Scientist: The target is signal peptidase I from Streptomyces: MAETPSRGRSAAGLRPAIAALLGGRLVAVTVRGASMEPAYRDGDRVLVLRRRKALTAGQVVVVERPDGVMRWASPPLPPGSGGTTFRTRQWMIKRVAAAPGDPVPADVLPTWARGTQLRVPPDSLVLLGDNADFSIDSRTVGYFPVARVLGPVLHHRPARQPGPPRA

The starting binder is a nanobody: EVQLVESGGGVVQPGGSLRLSCAASGFTVSKKLLYWYRQAAGIERELIARINIFGFIDYVDSVKGRFTISRDNSENTMYLQMNSLRAEDTGLYYCAKRKPPTPLRYEKIWGQGTLVTVSS

Structure prediction before any mutation:
Amino acid sequence: MAETPSRGRSAAGLRPAIAALLGGRLVAVTVRGASMEPAYRDGDRVLVLRRRKALTAGQVVVVERPDGVMRWASPPLPPGSGGTTFRTRQWMIKRVAAAPGDPVPADVLPTWARGTQLRVPPDSLVLLGDNADFSIDSRTVGYFPVARVLGPVLHHRPARQPGPPRA
Amino acid sequence: EVQLVESGGGVVQPGGSLRLSCAASGFTVSKKLLYWYRQAAGIERELIARINIFGFIDYVDSVKGRFTISRDNSENTMYLQMNSLRAEDTGLYYCAKRKPPTPLRYEKIWGQGTLVTVSS
């Protein structure tokens, strides 16, 4: 008999304000593509905390996919946007290589995005996929605005494995 | 084993052209992020061009409009067409690829280099 709670059920007798706060800030996202292999694979599920503050290098974040170089199809999501609005956007999973105030990594940004600054500007991030060959990231599009980040990944659930890759 | 071999360097007068080749083995050029670097005497190695698997190309300002990066999958070779060469383009030219995926690591595998001399 398995009694694993399948959802962080709103405990009706347990502090509804706490449950609502957490539920409004947590988003489940399915990983698409190979850009974060081997750590994250296509089909993996991640739980994201909707937070744009205090991002640090090494964290894995979900960020809105740009429509082109430094372009997004829609304005940034307002704080507190519902799940329906979230589903109308395209998302990527990337690692923070450098956060505001961090040194700009050498030879990462495209030349048109490099300034004379030695440190990442305010409200900007350098984001990279772990699998550089399969990643559209700051190497191509330059800085990502912090406003485009959904939040850091808190929990990672690998997809059910179909077994070893067949020949 | 992964290997990159540059060729096509030589002596050329200002205003001349050269085409460098980077022959690859152990991987497919269309499936990797690839780079051209150059190094003048007494100066650090400088990125000058790169191309990713999606065909996105980036050049430094000093070569933009004069140099063209390309690749030929049938020859498994990346090229650098250098036109309107100037004395400051003199140096050792390297191609490179990134080492296998490692988070926040940017190490590269290099070729041996090919020398370009622009002199009157």

Where do they meet?

Colleague: Mostly at target loops, around D107 to T111 and D130 to T140, with strand residues R95, A97 and L128 alongside. All three binder CDRs take part. Numbering runs sequentially along each chain, with no antibody scheme. Every structure and binding effect here comes from computation, not measurement.

Scientist: The first candidate has R to Q at position 50 and R to K at position 98. What happens?

Colleague: In CDR2, R50 hydrogen-bonds to the target backbone at D107, V108, L109 and R139. In CDR3, R98 rests against target A132. The pair is predicted to bind worse, with no reliable placement. Glutamine probably cannot span arginine's network, though the two effects aren't separated.

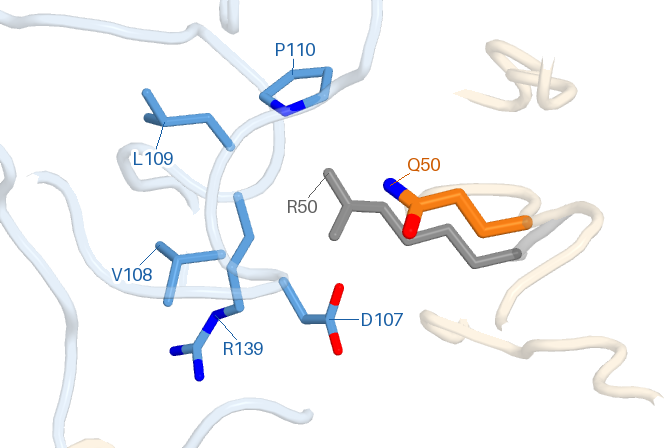
R to Q at binder position 50 near target D107 to P110 and R139, with the old side chain gray, the new one orange and target residues blue. The close-ups each come from a single predicted structure, whose polar contacts are dashed; the text follows the consensus of the predictions, so the two can differ.

Scientist: What about K to D at position 32?

Colleague: K32, in CDR1, forms a salt bridge with target D133. Predicted binding is weaker. The new contacts are uncertain, but facing one acid with another likely turns attraction into repulsion.

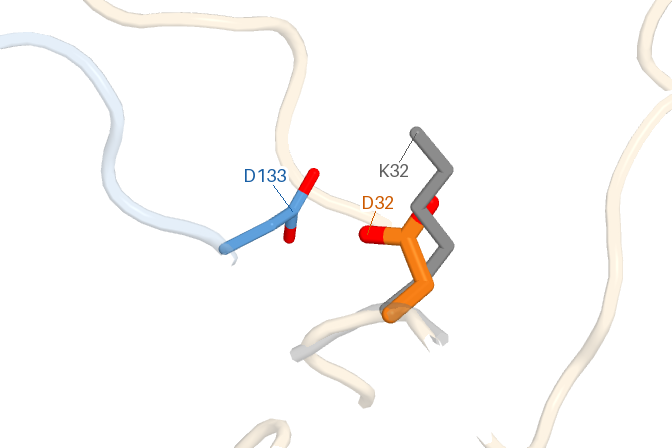
K to D at position 32, overlaid on the earlier pose beside target D133.

Scientist: And F to P at position 54?

Colleague: This CDR2 ring lies against target I136. The substitution brings a predicted loss and no dependable pose. Proline offers less nonpolar surface and may distort the loop.

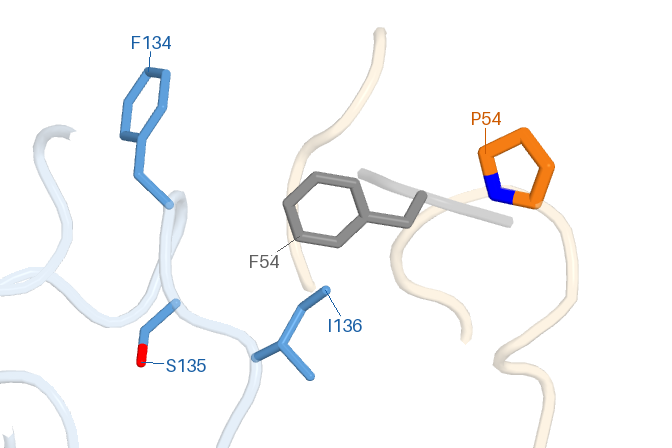
F to P at position 54, overlaid on the earlier pose by target F134, S135 and I136.

Scientist: Next is T to L at position 28 with P to V at position 101.

Colleague: T28, in CDR1, has no lasting target contact, while P101, in CDR3, grazes target E37, D130 and N131. This is a predicted gain, and both substitutions enter the baseline. Neither new residue holds a contact, and binder Y37 loses its hydrogen bond to target D107, as binder Y106 leaves target L128. The contacts don't explain the gain.

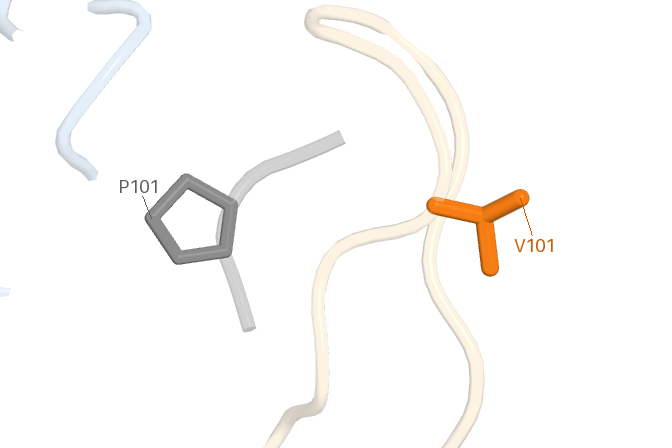
P to V at position 101, with the old binder overlaid on the new pose.

Scientist: What does R to D at position 98 do?

Colleague: R98 leans on target A132, close to the target's similarly charged R139. The candidate is predicted to bind far worse. Aspartate only brushes A132. Any relief from positive-charge repulsion may be outweighed by bringing an acid near target D107.

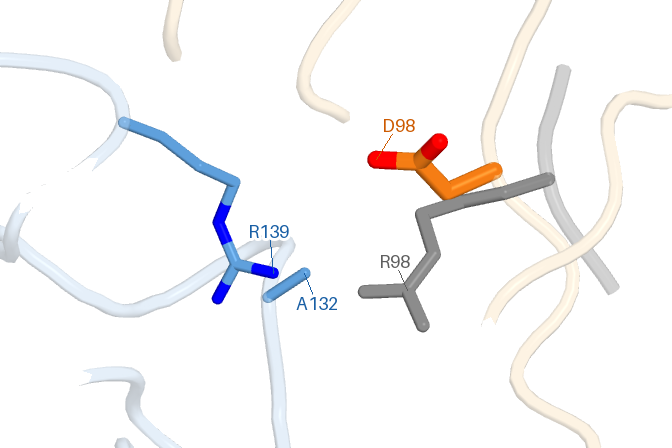
R to D at position 98, with target A132 and R139.

Scientist: And L to W at position 104?

Colleague: L104, in CDR3, sits against target strand residues R95 and A97. The predicted loss is large, and the binder's placement becomes unclear. Tryptophan is probably too bulky for this spot.

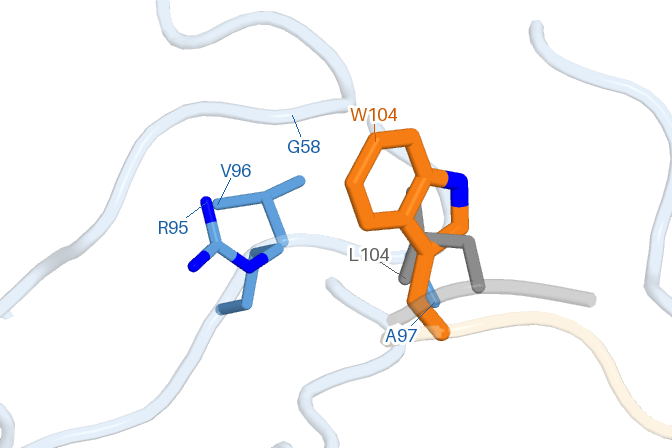
L to W at position 104, with target G58, R95, V96 and A97.

Scientist: How about K to S at position 31 with F to T at position 56?

Colleague: K31, in CDR1, skims target D133 and F134, and F56, in CDR2, covers target I136 and T140. Predicted binding is much weaker, without a trustworthy pose. Losing the ring's packing could matter, but either substitution might be responsible.

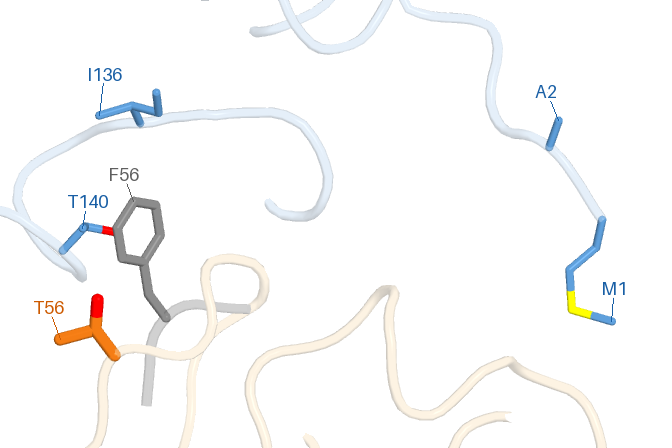
F to T at position 56, with target I136 and T140.

Scientist: What about Y to M at position 106?

Colleague: In this baseline, Y106 of CDR3 makes only glancing contact with target D107. Predicted binding is about the same, so tyrosine stays. Methionine meets target V108, and binder Y37 packs against and hydrogen-bonds to D107, for no evident net benefit.

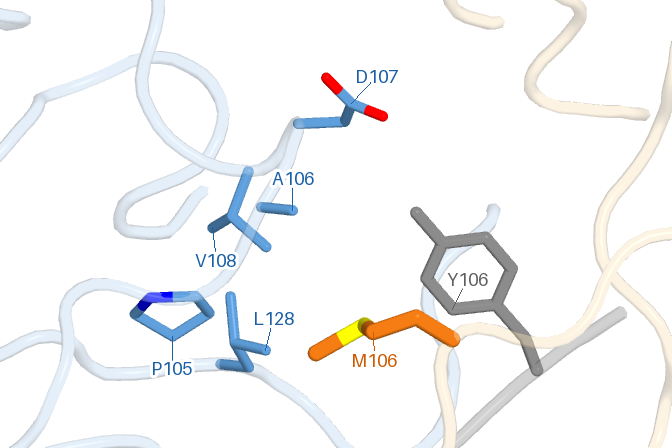
Y to M at position 106, with target P105 to V108 and L128.

Scientist: And F to I at position 56, alone?

Colleague: That replaces the ring over target I136 and T140. The candidate is predicted to bind far more weakly, and its contacts can't be assigned. Being hydrophobic seems insufficient here: a flat ring probably fits where a branched side chain doesn't.

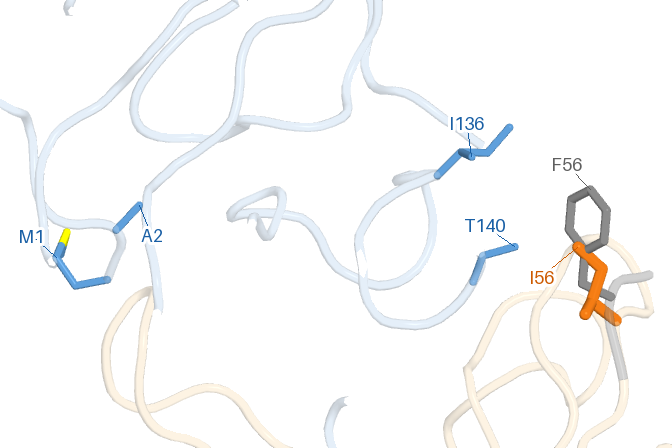
F to I at position 56, with target I136 and T140.

Scientist: What comes of T to G at position 102?

Colleague: T102, in CDR3, has no persistent contact with the target. Predicted binding is stronger, and glycine joins the baseline. It makes no stable contact either, but binder L104 now reaches target L128, while binder R98 and P103 lose their packing on target A132 and D130, respectively. Glycine's backbone freedom may let the loop settle differently.

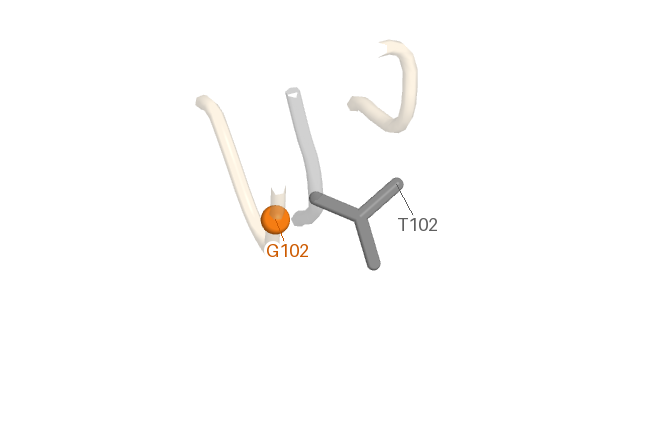
T to G at binder position 102.

Scientist: Then R to N at position 98?

Colleague: R98 now hydrogen-bonds to the backbone of target D107, still near target R139. This candidate is predicted to bind better and becomes the baseline. Asparagine lightly touches target A132, and binder Y106 gains a hydrogen bond to the backbone of target D130. Given the aspartate result, a neutral residue plausibly suits a spot with both charges nearby.

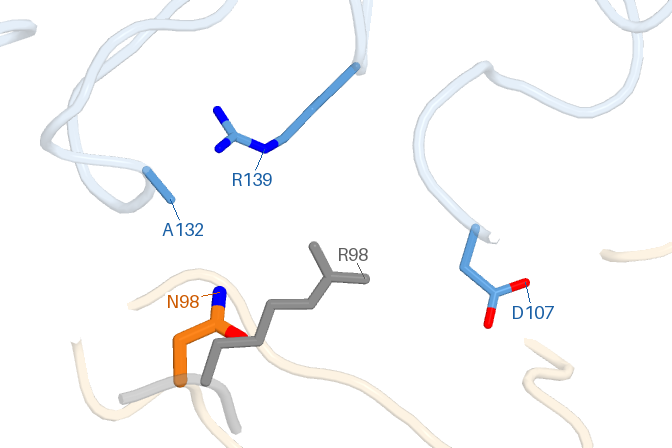
R to N at position 98, with target D107, A132 and R139.

Scientist: How does D to Y at position 58 fare?

Colleague: D58, in CDR2, nestles against target P110 and T111, hydrogen-bonding to T111's backbone and side chain. The result is a predicted loss. Tyrosine keeps the P110 packing and a side-chain bond, but not the backbone bond. Elsewhere, binder L33 and R50 gain contacts, and binder Y106 loses its bond to target R139. A compact carboxylate probably fits T111 better.

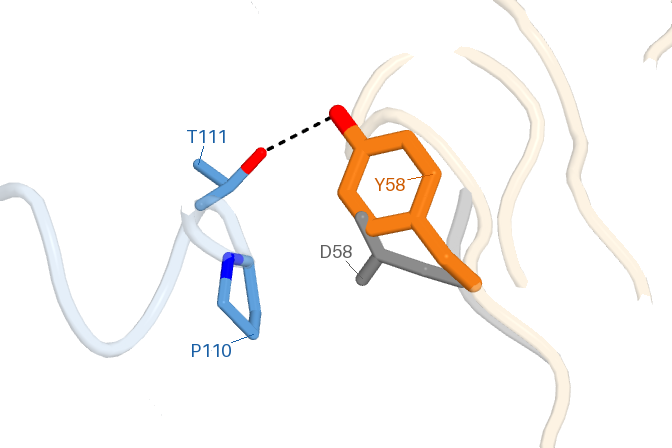
D to Y at position 58, with target P110 and T111.

Scientist: And D to N at position 58 with N to R at position 98?

Colleague: D58 holds target T111, while N98 just grazes target A132. Predicted binding is far weaker, with no well-defined arrangement. Arginine has already compared unfavorably at 98, and an amide at 58 may accept hydrogen bonds less well, but their shares are unknown.

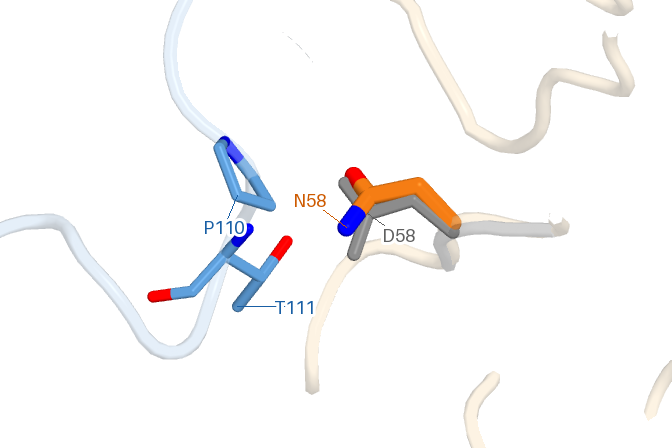
D to N at position 58, overlaid on the earlier pose by target P110 and T111.

Scientist: What about D to H at position 58 with Y to M at position 106?

Colleague: D58 has the same hold on target T111. Y106 here lies on target A132 and hydrogen-bonds to target R139 and the D130 backbone. There is a large predicted loss, and the pose is unresolved. Methionine's earlier neutrality casts suspicion on histidine, but Y106 has different contacts now, so both could contribute.

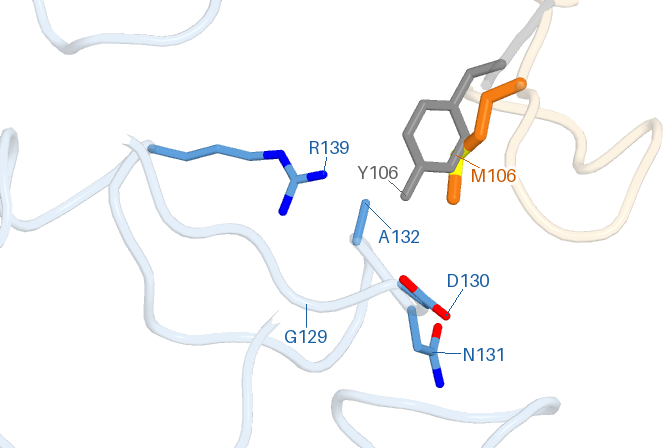
Y to M at position 106, overlaid on the earlier pose by target G129 to A132 and R139.

Scientist: Next, V to P at position 101.

Colleague: V101 makes no consistent target contact. With proline restored, the nanobody is predicted to bind more tightly, giving a new baseline. Proline rests on target N131. Binder Y37 regains its bond to target D107, and binder R50 bonds to the target backbone at D107 and L109, though some packing and binder Y106's bond to target D130 disappear. Proline may stiffen the loop usefully beside the glycine.

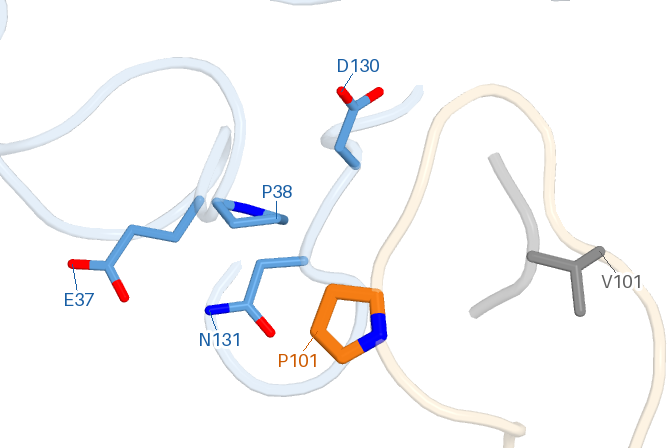
V to P at position 101, with the old binder overlaid on the new pose near target E37, P38, D130 and N131.

Scientist: And Y to Q at position 106?

Colleague: Y106 now sits against target P105, V108 and L128. The candidate is predicted to bind worse. Glutamine bonds to the backbone of target A132 instead, binder G102 loses its backbone bond with target D130, and binder L104 leaves target A97. That nonpolar patch likely prefers tyrosine or methionine to an amide.

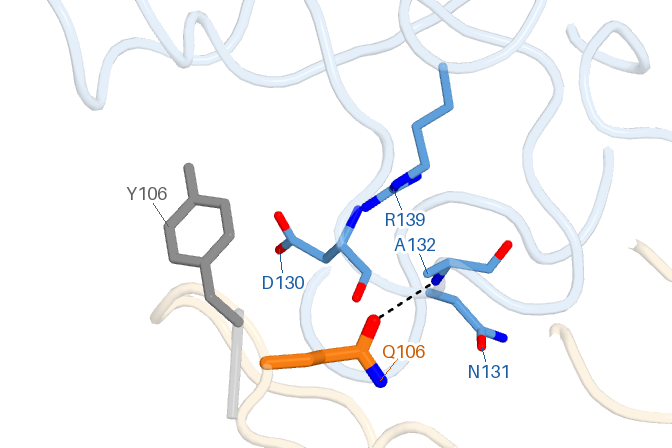
Y to Q at position 106, with the old binder overlaid on the new pose near target D130, N131, A132 and R139.

Scientist: What does N to S at position 52 change?

Colleague: N52, in CDR2, only brushes target T140. Predicted binding is essentially unchanged, and the baseline stands. Serine holds no contact. Binder R50 trades a bond to target L109 for packing on target R139, and binder F56 reaches target I136. Position 52 seems peripheral.

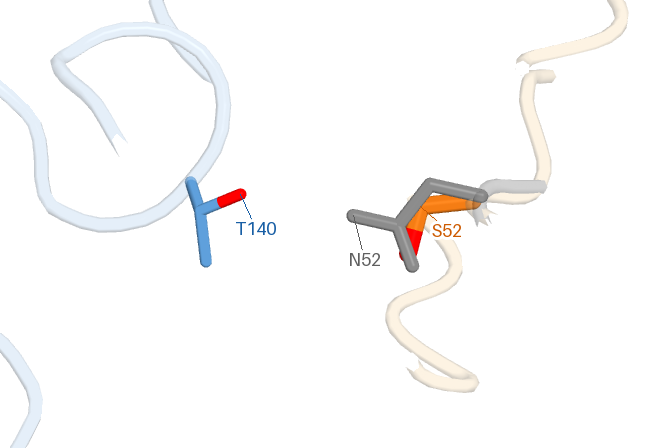
N to S at position 52, with target T140.

Scientist: And F to Y at position 56 with G to A at position 102?

Colleague: F56 lies on target T140, and G102 shares a backbone hydrogen bond with target D130. Predicted binding stays about level, so neither substitution is kept. Tyrosine covers target I136 and T140, alanine only skims D130, and binder R50 makes the same trade. Keeping a ring may preserve the fit, though opposing effects could be cancelling.

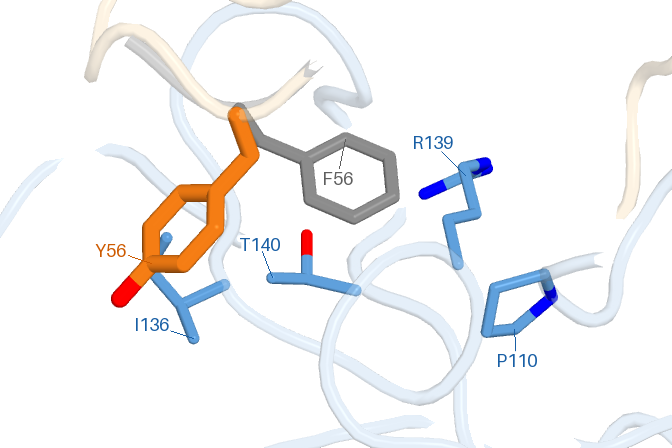
F to Y at position 56, with target P110, I136, R139 and T140.

Scientist: Which design comes out best overall?

Colleague: The one with T to L at position 28, R to N at position 98 and T to G at position 102, predicted to bind far better than the start: EVQLVESGGGVVQPGGSLRLSCAASGFLVSKKLLYWYRQAAGIERELIARINIFGFIDYVDSVKGRFTISRDNSENTMYLQMNSLRAEDTGLYYCAKNKPPGPLRYEKIWGQGTLVTVSS

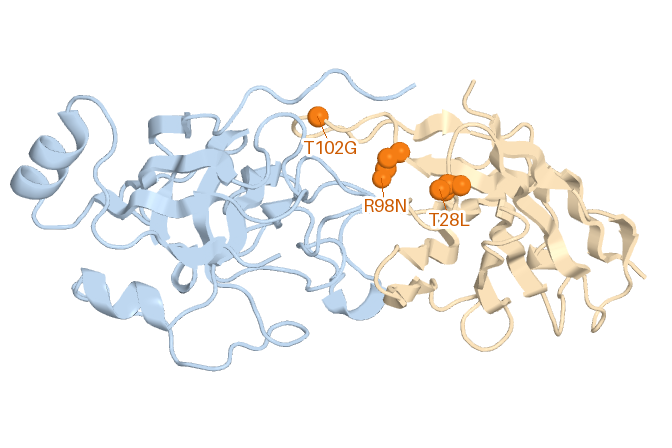
The final complex, with the target pale blue, the binder pale orange and side chains that differ from the start as orange spheres.

Scientist: So what does this target want from a binder?

Colleague: The predictions favor polar anchors on its loops: a positive K32 facing target D133, a long R50 donating hydrogen bonds to the target backbone, and a small, acidic D58 at target T111. Beside these, they favor aromatic rings at binder positions 54 and 56, over target F134 to I136 and T140.

In CDR3, they favor neutral asparagine at 98, proline then glycine at 101 and 102, a leucine-sized residue at 104 against the target strand, and nonpolar surface at 106. Leucine at 28 is never tested alone, so its value is uncertain.

The predictions argue against acids at 32 or 98, proline at 54, isoleucine at 56, a bulky ring at 58 or 104, and glutamine at 106.